# Fitting a helical minibinder to an ACT domain-containing protein

The site on this ACT domain-containing protein from Nitrososphaerota poses a mixed chemical problem. Its strands present valine, leucine and isoleucine side chains next to lysine, glutamates and polar backbone groups. A binder has to cover the greasy surface while compensating for any water it strips from the polar groups.

Target sequence: MRVRLTLGLVDRPGTLLNVLEQIAMHGGNIISIIHNRDRITAGYVPVSINVEFPSLGHLEKAKIGIESIGVPVMEAETLEKKVETLLMVGHLDINLTTATLQGMGAKVVGLSLIGSPATPCLKLVIETPLEKRQQLIKSLEKLAESYGCLLIREEES

The starting design is a 63-residue minibinder that meets the site with two helices.

Starting sequence: MSKAGRRMSRRARRRRYGKRVKKMVMKHMRKLLRAQGIELTPAVEREVDELAEEVASEFMKPR

Predicted starting complex, target first:
């Protein structure tokens, strides 16, 4: 599972080494590092590290380890994505729903309104970064509850 | 011993899930109709069944 980590490093000796150690300790295989020392902003240098982890669990442990040594993980973007079909049965604001999904890092790749005016059903096909999926599902459940909609997801295998 | 004898096939699991989805959808659609004051006549019930089947069929397809 390939991941791009974006870190806020203070330009101090040994900080990057400590981060790489945390990554390696949690099973990360480092592919590349982009460290632009020519661009210093507000006392930190952005560093992008491409890493391959065995699982999402290893990534989460590595993030915790990096943060425990005082380095903020500004972003962790996986190349691993899940495409899922969702249905919401009921009346809802389609524009707000899709905007909420996109704000949470999902890409709406399909959208259909099916059913009748009295029993509308919104079919969504979404592409979600693997690390954001659980939080997105929780938020969708809360959104569906607020509209009085039934949320239907693909069965977990 | 065969795989079919030890566990449900992927096709059978999808069908079982689809039936469960249909049941949930029909219950919810009836709730929505009642909340709008719409009488559940035989014609309305048939429309609910057809729509719920359409929704459920989305999860019966192989991947």
């Amino acid at each position: 599972m390939r991941v791009r980590l974006t870190l806020g490093l203070v330009d101090r000796p040994g900080t990057l080494l400590n981060v790489l150690e945390q990554i390696a300790m949690h099973g990360g295989n480092i592919i590349s590092i982009i460290h632009n020392r020519d661009r210093i902003t507000a006392g930190y240098v952005p560093v992008s590290i491409n890493v391959e982890f065995p699982s999402l669990g290893h990534l989460e442990k590595a993030k915790i380890g990096i943060e425990s040594i005082g380095v903020p993980v500004m972003e962790a973007e996986t190349l691993e994505k899940k495409v899922e079909t969702l249905l919401m049965v009921g009346h809802l604001d389609i524009n707000l729903t899709t905007a909420t999904l996109q704000g949470m890092g999902a890409k709406v790749v399909g959208l259909s309104l099916i059913g009748s005016p009295a029993t509308p059903c919104l079919k969504l096909v979404i592409e979600t970064p693997l690390e954001k999926r659980q939080q997105l599902i929780k938020s969708l459940e809360k959104l569906a509850e607020s509209y009085g909609c039934l949320l239907i997801r693909e069965e977990e295998s | 011993m065969s795989k079919a004898g030890r566990r449900m096939s992927r096709r059978a699991r999808r069908r079982r899930y689809g039936k469960r989805v249909k049941k949930m959808v029909m219950k919810h659609m009836r709730k929505l109709l009642r909340a709008q004051g719409i009488e559940l006549t035989p014609a309305v019930e048939r429309e609910v069944d057809e729509l719920a089947e359409e929704v459920a069929s989305e999860f019966m397809k192989p991947r």

All structures and outcomes here come from computation, not from measurement. Each round makes a mutation in the template, the best binder design so far, and is judged against it. Residues belong to the binder unless assigned to the target.

## Round 1: Val21Phe

Val21Phe, in helix 1, is a large predicted loss. The valine rests against target Ile152, and with phenylalanine there is no reliable model of the complex. The ring is probably too bulky for the space between helix and strand.

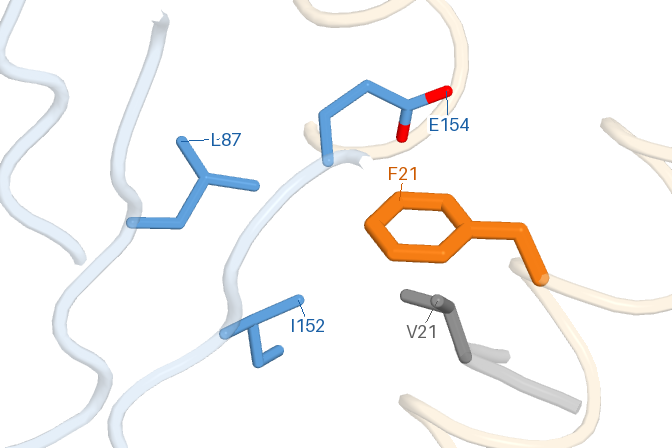
Val21Phe, with the old side chain in gray, the new one in orange, and target Leu87, Ile152 and Glu154 in blue. Each close-up shows one of several predicted models, with close polar atoms joined by dashes; the text goes by what most predictions agree on, which may be fewer bonds.

## Round 2: Met29Leu

Met29Leu, in helix 1, gives a better predicted binder and enters the template. Leucine keeps methionine's contacts with target Val89 and Thr119, while binder Leu51 gains one with target Cys121. A less flexible side chain may cover the same patch while giving up less freedom of movement.

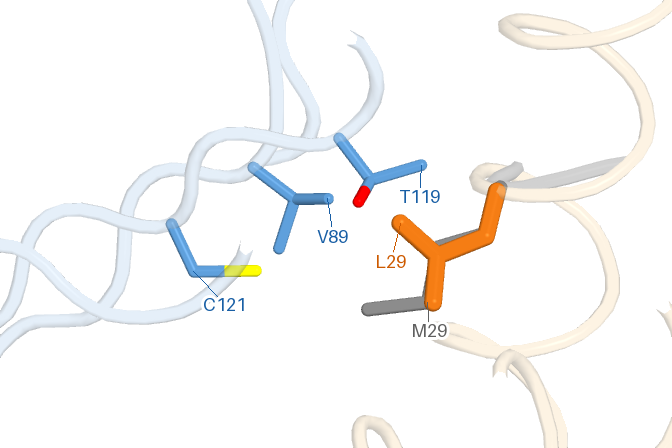
Met29Leu beside target Val89, Thr119 and Cys121.

## Round 3: Val55Lys

In helix 2, Val55Lys is computed to be highly unfavorable. Valine sits among target Leu87, Ile114 and Cys121, whereas the lysine variant cannot be placed with confidence. The likely cause is the cost of burying a charge in nonpolar surroundings.

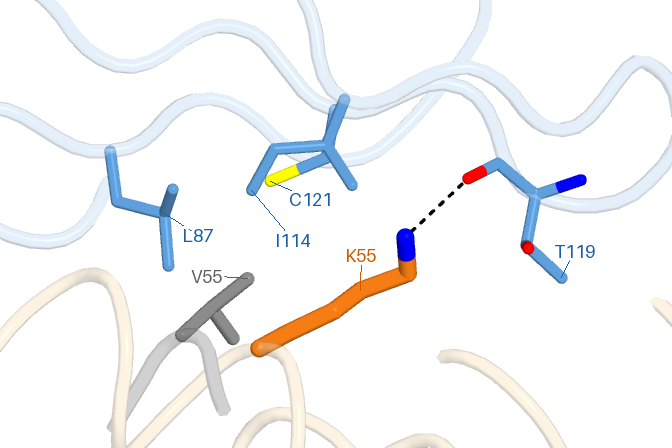
Val55Lys with target Leu87, Ile114, Thr119 and Cys121.

## Round 4: Leu32Ala

Leu32Ala, in helix 1, is predicted to be very harmful. Leucine reaches His91 in a target loop, but alanine finds no consistent partner. Binder His28 also loses its hydrogen bond to the backbone of target Leu150, and binder Gln36 stops packing against target Ala118. The leucine's bulk seems to help seat this stretch of helix.

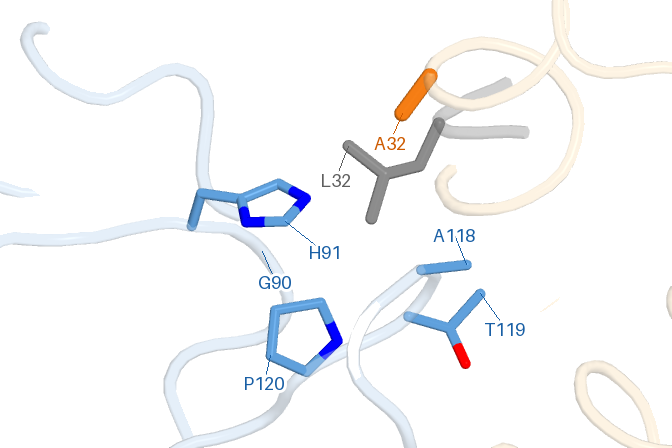
Leu32Ala near target Gly90, His91, Ala118, Thr119 and Pro120.

## Round 5: Leu32Phe

Leu32Phe makes a much poorer predicted binder. The ring keeps leucine's contact with target His91 and adds target Gly90 and Pro120, but its surroundings rearrange. Binder Leu33 shifts from target Thr119 to target Ala118, with which binder Gln36 loses its packing and hydrogen bond. New contacts from helix 2 to target Ser116 and Thr119 do not compensate. The larger side chain plausibly forces a poorer fit against the loops.

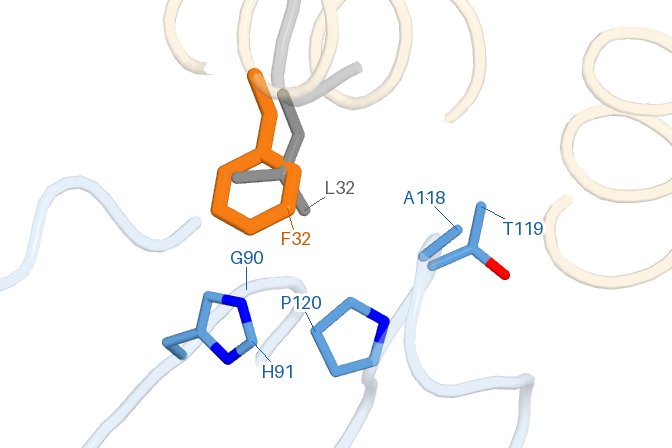
Leu32Phe near target Gly90, His91, Ala118, Thr119 and Pro120.

## Round 6: Met24Val

Met24Val, in helix 1, is a predicted loss. Methionine lies against target Ile152, while valine touches target Leu150 instead, and the hydrogen bond from binder His28 to that leucine's backbone disappears. Valine may be too short here, and its branch at the beta carbon, next to the backbone, suits a helix less well.

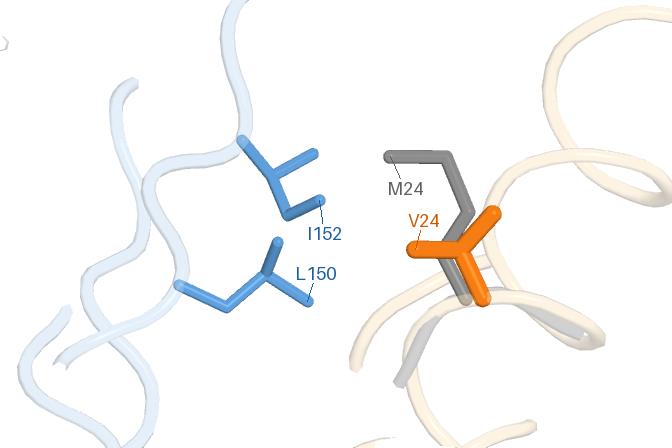
Met24Val alongside target Leu150 and Ile152.

## Round 7: Tyr17Asn

Tyr17Asn, earlier in helix 1, is computed to be strongly unfavorable. Tyrosine lies across target Glu154 and Glu155 and hydrogen-bonds to the backbone of target Arg153. Asparagine only grazes target Glu155, and contacts shift along helix 2 as well. The small amide probably cannot replace the ring's broad surface, although this mutation removes packing and hydrogen bond together.

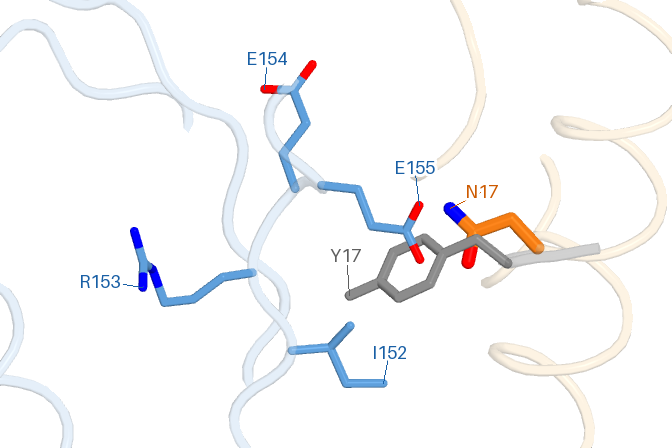
Tyr17Asn with target Ile152, Arg153, Glu154 and Glu155.

## Round 8: His28Gln

His28Gln, in helix 1, is a predicted gain and joins Met29Leu in the template. Histidine hydrogen-bonds to the target backbone at Val89, Gly148 and Leu150. Glutamine keeps the bonds to target Val89 and Gly148, giving up the remaining bond and a contact with target Cys149, while binder Leu32 now touches target Val89. The flexible amide, both a donor and an acceptor, may meet the backbone with better geometry.

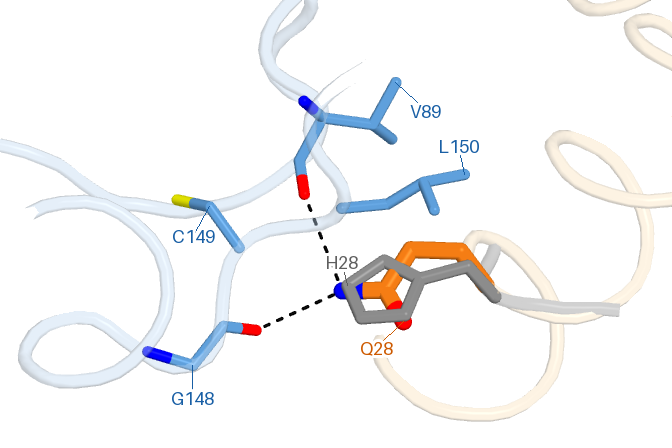
His28Gln facing target Val89, Gly148, Cys149 and Leu150.

## Round 9: Met24Arg

Met24Arg is predicted to be harmless but no improvement, so the template keeps methionine. Arginine preserves the contact with target Ile152 and adds target Leu150, while binder Arg63 loses its salt bridge to target Glu154. Arginine's long hydrocarbon stem can apparently stand in for methionine.

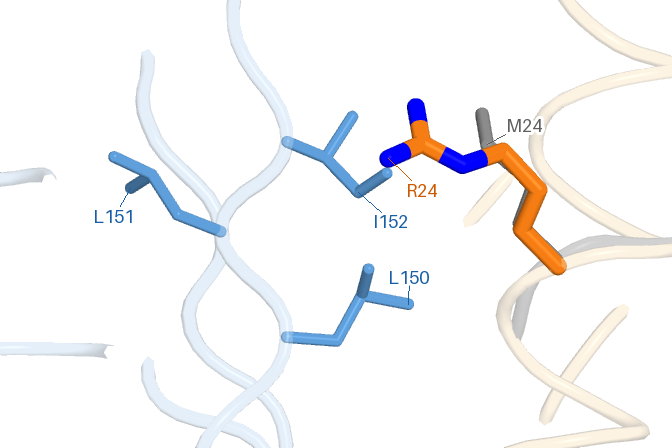
Met24Arg beside target Leu150, Leu151 and Ile152.

## Round 10: Glu58Asp

Glu58Asp, in helix 2, leaves predicted binding about the same and is not carried forward. Either acid forms a salt bridge with target Lys123, which suggests that the pairing tolerates a shorter side chain. Changes elsewhere may cancel out: binder Leu51 leaves target Ile114 and Cys121, binder Phe59 trades target Glu154 for Leu86, and binder Arg63 picks up target Val83.

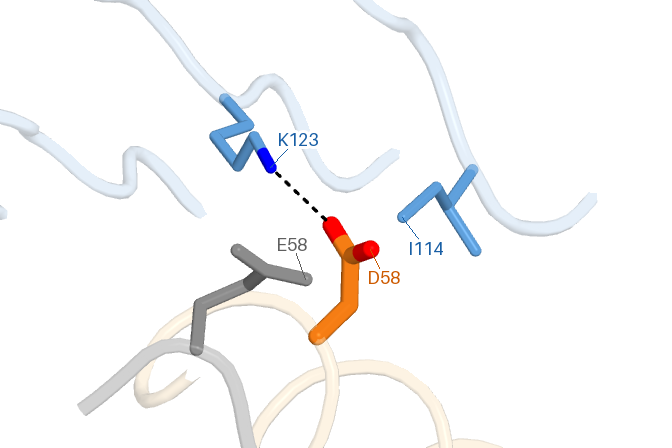
Glu58Asp with target Ile114 and Lys123.

## Round 11: Gln28Ile

Gln28Ile brings a large predicted loss. Glutamine hydrogen-bonds to the target backbone at Val89 and Gly148, and with isoleucine no dependable binding arrangement emerges. A hydrocarbon side chain would presumably cover those polar groups without giving them a partner.

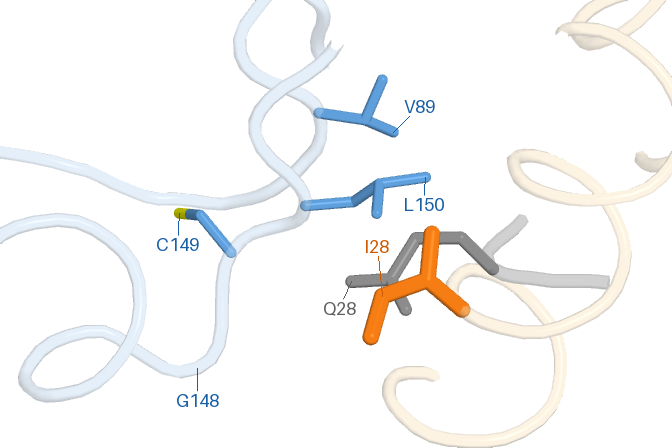
Gln28Ile facing target Val89, Gly148, Cys149 and Leu150.

## Round 12: Arg63Lys

At the binder's C-terminus, Arg63Lys is computed to be neutral, and arginine stays. Both residues form a salt bridge with target Glu154, so a positive charge on a long side chain appears sufficient at this loop position.

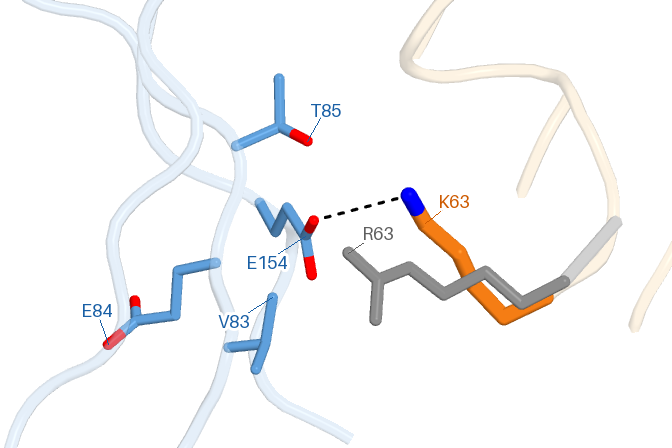
Arg63Lys near target Val83, Glu84, Thr85 and Glu154.

## Round 13: Arg13Asn

Arg13Asn, in helix 1, yields a far poorer predicted binder. The arginine only brushes target Glu155, yet the variant has no trustworthy modelled position on the target. The contacts do not explain this. Lost long-range attraction to the target's glutamates and asparagine's weak tendency to form helices are both possible causes.

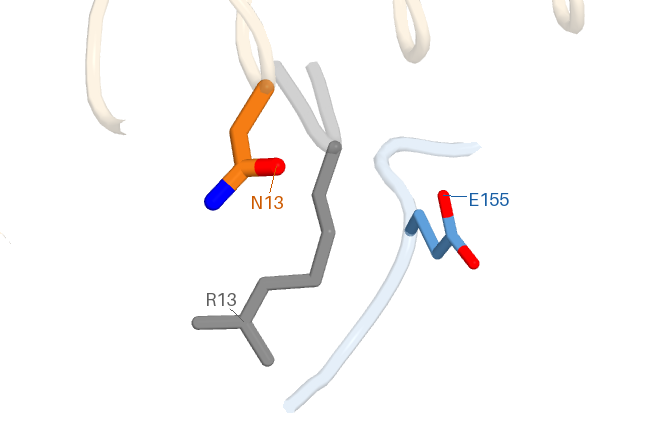
Arg13Asn and target Glu155.

## Round 14: Tyr17Phe

Tyr17Phe is predicted to be helpful and is added to the template. Removing the hydroxyl ends the hydrogen bond to the backbone of target Arg153, but the ring still lies on target Glu154 and Glu155. Together with Tyr17Asn, this points to the ring as the useful part.

Helix 2 also adjusts, which may contribute. Binder Glu54 and Glu58 now meet target Ile114, and the latter gains a hydrogen bond involving backbone with target Lys123. Binder Leu51 loses target Ile114 and Cys121, and binder Phe59 loses target Glu154.

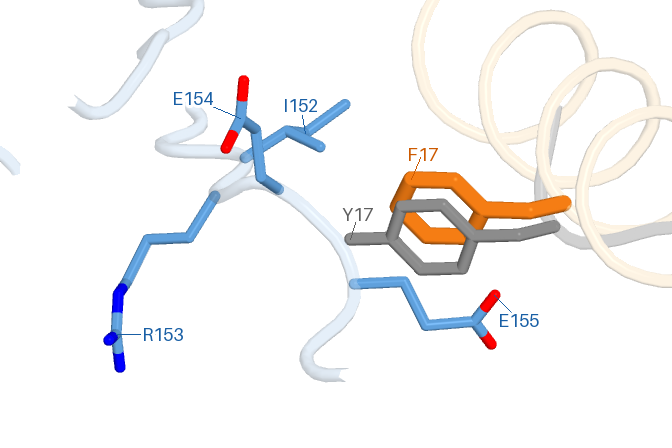
Tyr17Phe with target Ile152, Arg153, Glu154 and Glu155.

## Round 15: Val21Leu

Val21Leu is computed to be very unfavorable. Where valine fits against target Ile152, leucine produces no convincing complex. Both are aliphatic, and leucine is the better helix former, so size or shape is the likely problem.

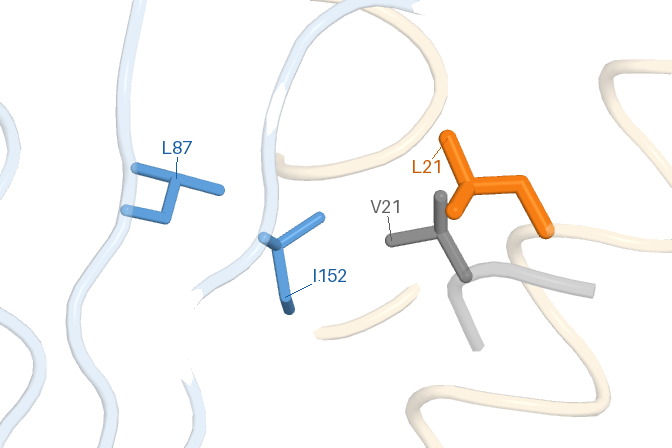
Val21Leu beside target Leu87 and Ile152.

## Round 16: Met24Thr

Met24Thr is a severe predicted loss. Methionine reaches target Ile152, whereas with threonine the binder's placement becomes uncertain. Threonine is short and beta-branched like valine, and its polar hydroxyl may explain why it fares worse still. Arginine, which is tolerated, carries its polar group much farther from the helix.

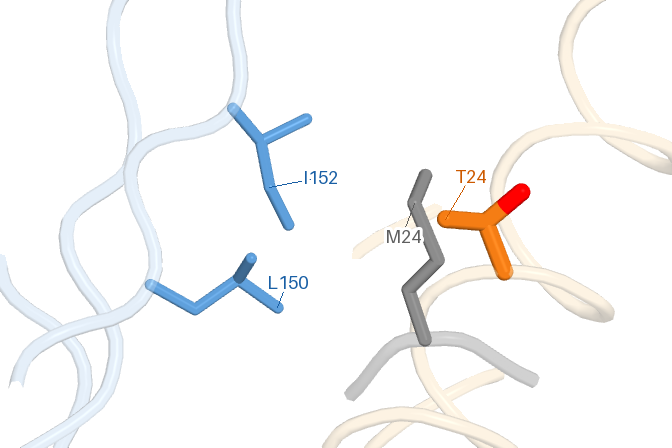
Met24Thr alongside target Leu150 and Ile152.

## Round 17: Gln28Leu

With Gln28Leu, the design is a much poorer predicted binder. Leucine cannot reproduce glutamine's hydrogen bonds to target Val89 and Gly148, and no reliable complex results. Because leucine suits helices and is close to glutamine in size, missing polarity is the simplest explanation for both this result and Gln28Ile.

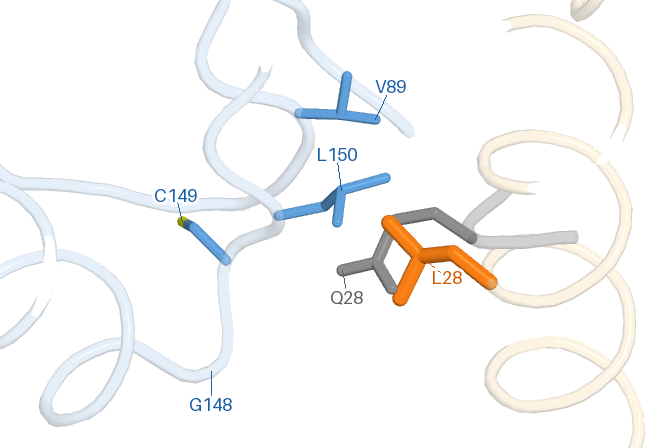
Gln28Leu facing target Val89, Gly148, Cys149 and Leu150.

## Round 18: Val21Ile

Val21Ile is predicted to be highly harmful. Isoleucine keeps valine's contact with target Ile152, and binder Phe59 even regains target Glu154, so the contacts alone do not account for the loss. All the replacements tried here are larger than valine, which suggests a space too tight for even an extra carbon.

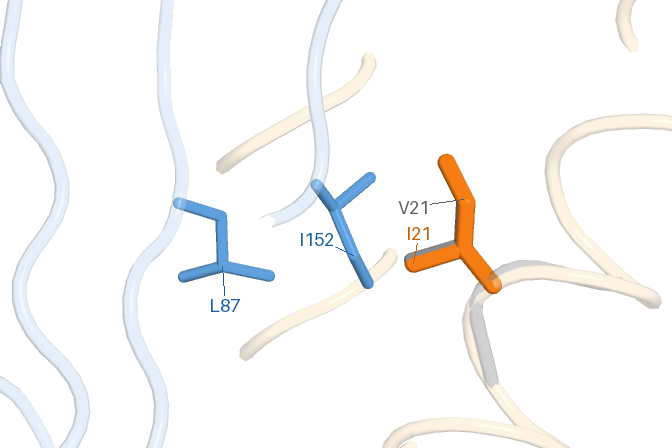
Val21Ile beside target Leu87 and Ile152.

## Round 19: Phe59Tyr

Phe59Tyr, in helix 2, is a large predicted loss. Phenylalanine nestles among target Thr85, Leu86, Leu87, Ile152 and Arg153. Tyrosine keeps most of that packing and adds hydrogen bonds to the target backbone at Thr85, Arg153 and Glu154, while binder Glu54 loses target Ile114. The new bonds may not repay the cost of removing water from the hydroxyl and making room for it.

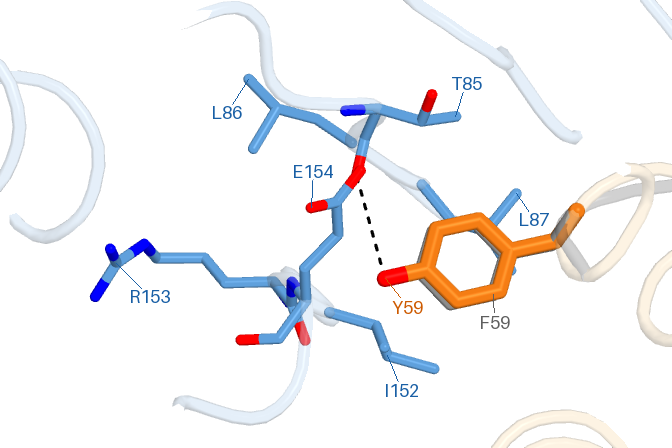
Phe59Tyr among target Thr85, Leu86, Leu87, Ile152, Arg153 and Glu154.

## The resulting design

The best design is the template from round 14, Tyr17Phe/His28Gln/Met29Leu. It is a far better predicted binder than the starting design, and its interface is modelled with confidence.

Final sequence: MSKAGRRMSRRARRRRFGKRVKKMVMKQLRKLLRAQGIELTPAVEREVDELAEEVASEFMKPR

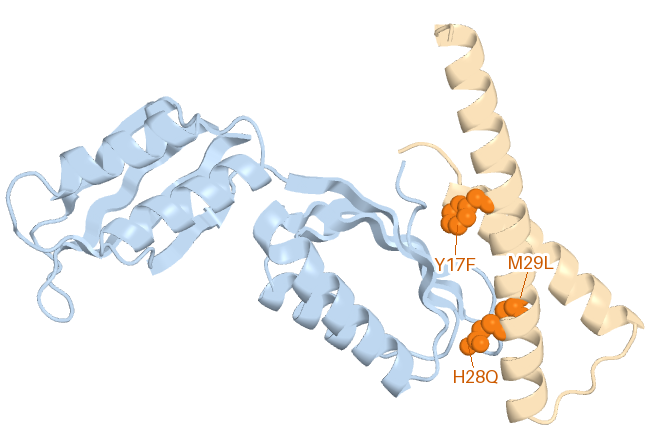
The final complex, with the target in pale blue, the binder in pale orange and the Tyr17Phe/His28Gln/Met29Leu side chains as orange spheres.

## What this target wants from a binder

The predictions favor a closely fitted nonpolar center over the target's strands. That means a small valine at binder position 21 against target Ile152, an uncharged Val55 over target Leu87, Ile114 and Cys121, and a ring without a hydroxyl at position 59, spanning target Leu87 and Ile152. Position 24 does best with a long side chain unbranched near the backbone, either methionine or arginine.

Beside this center, the target backbone at Val89 and Gly148 calls for a hydrogen-bonding partner at binder position 28, with glutamine preferred to histidine. Leucine is the best residue tried at positions 29 and 32, near the target's loops. Position 17 favors an aromatic ring over target Glu154 and Glu155, with phenylalanine ahead of tyrosine.

The salt bridges are more forgiving in the models. Either acid at position 58 pairs with target Lys123, and either arginine or lysine at 63 pairs with target Glu154, although removing those charges is untested. Binder Arg13 is worth keeping despite its slight contact.

The predictions argue against enlarging position 21, placing short beta-branched residues at 24, making 28 nonpolar, shrinking or enlarging 32, and burying lysine at 55. They also warn against judging a mutation by the bonds it adds: Tyr17Phe and His28Gln each give up a hydrogen bond for a predicted gain, while Phe59Tyr forms new ones at a large predicted loss.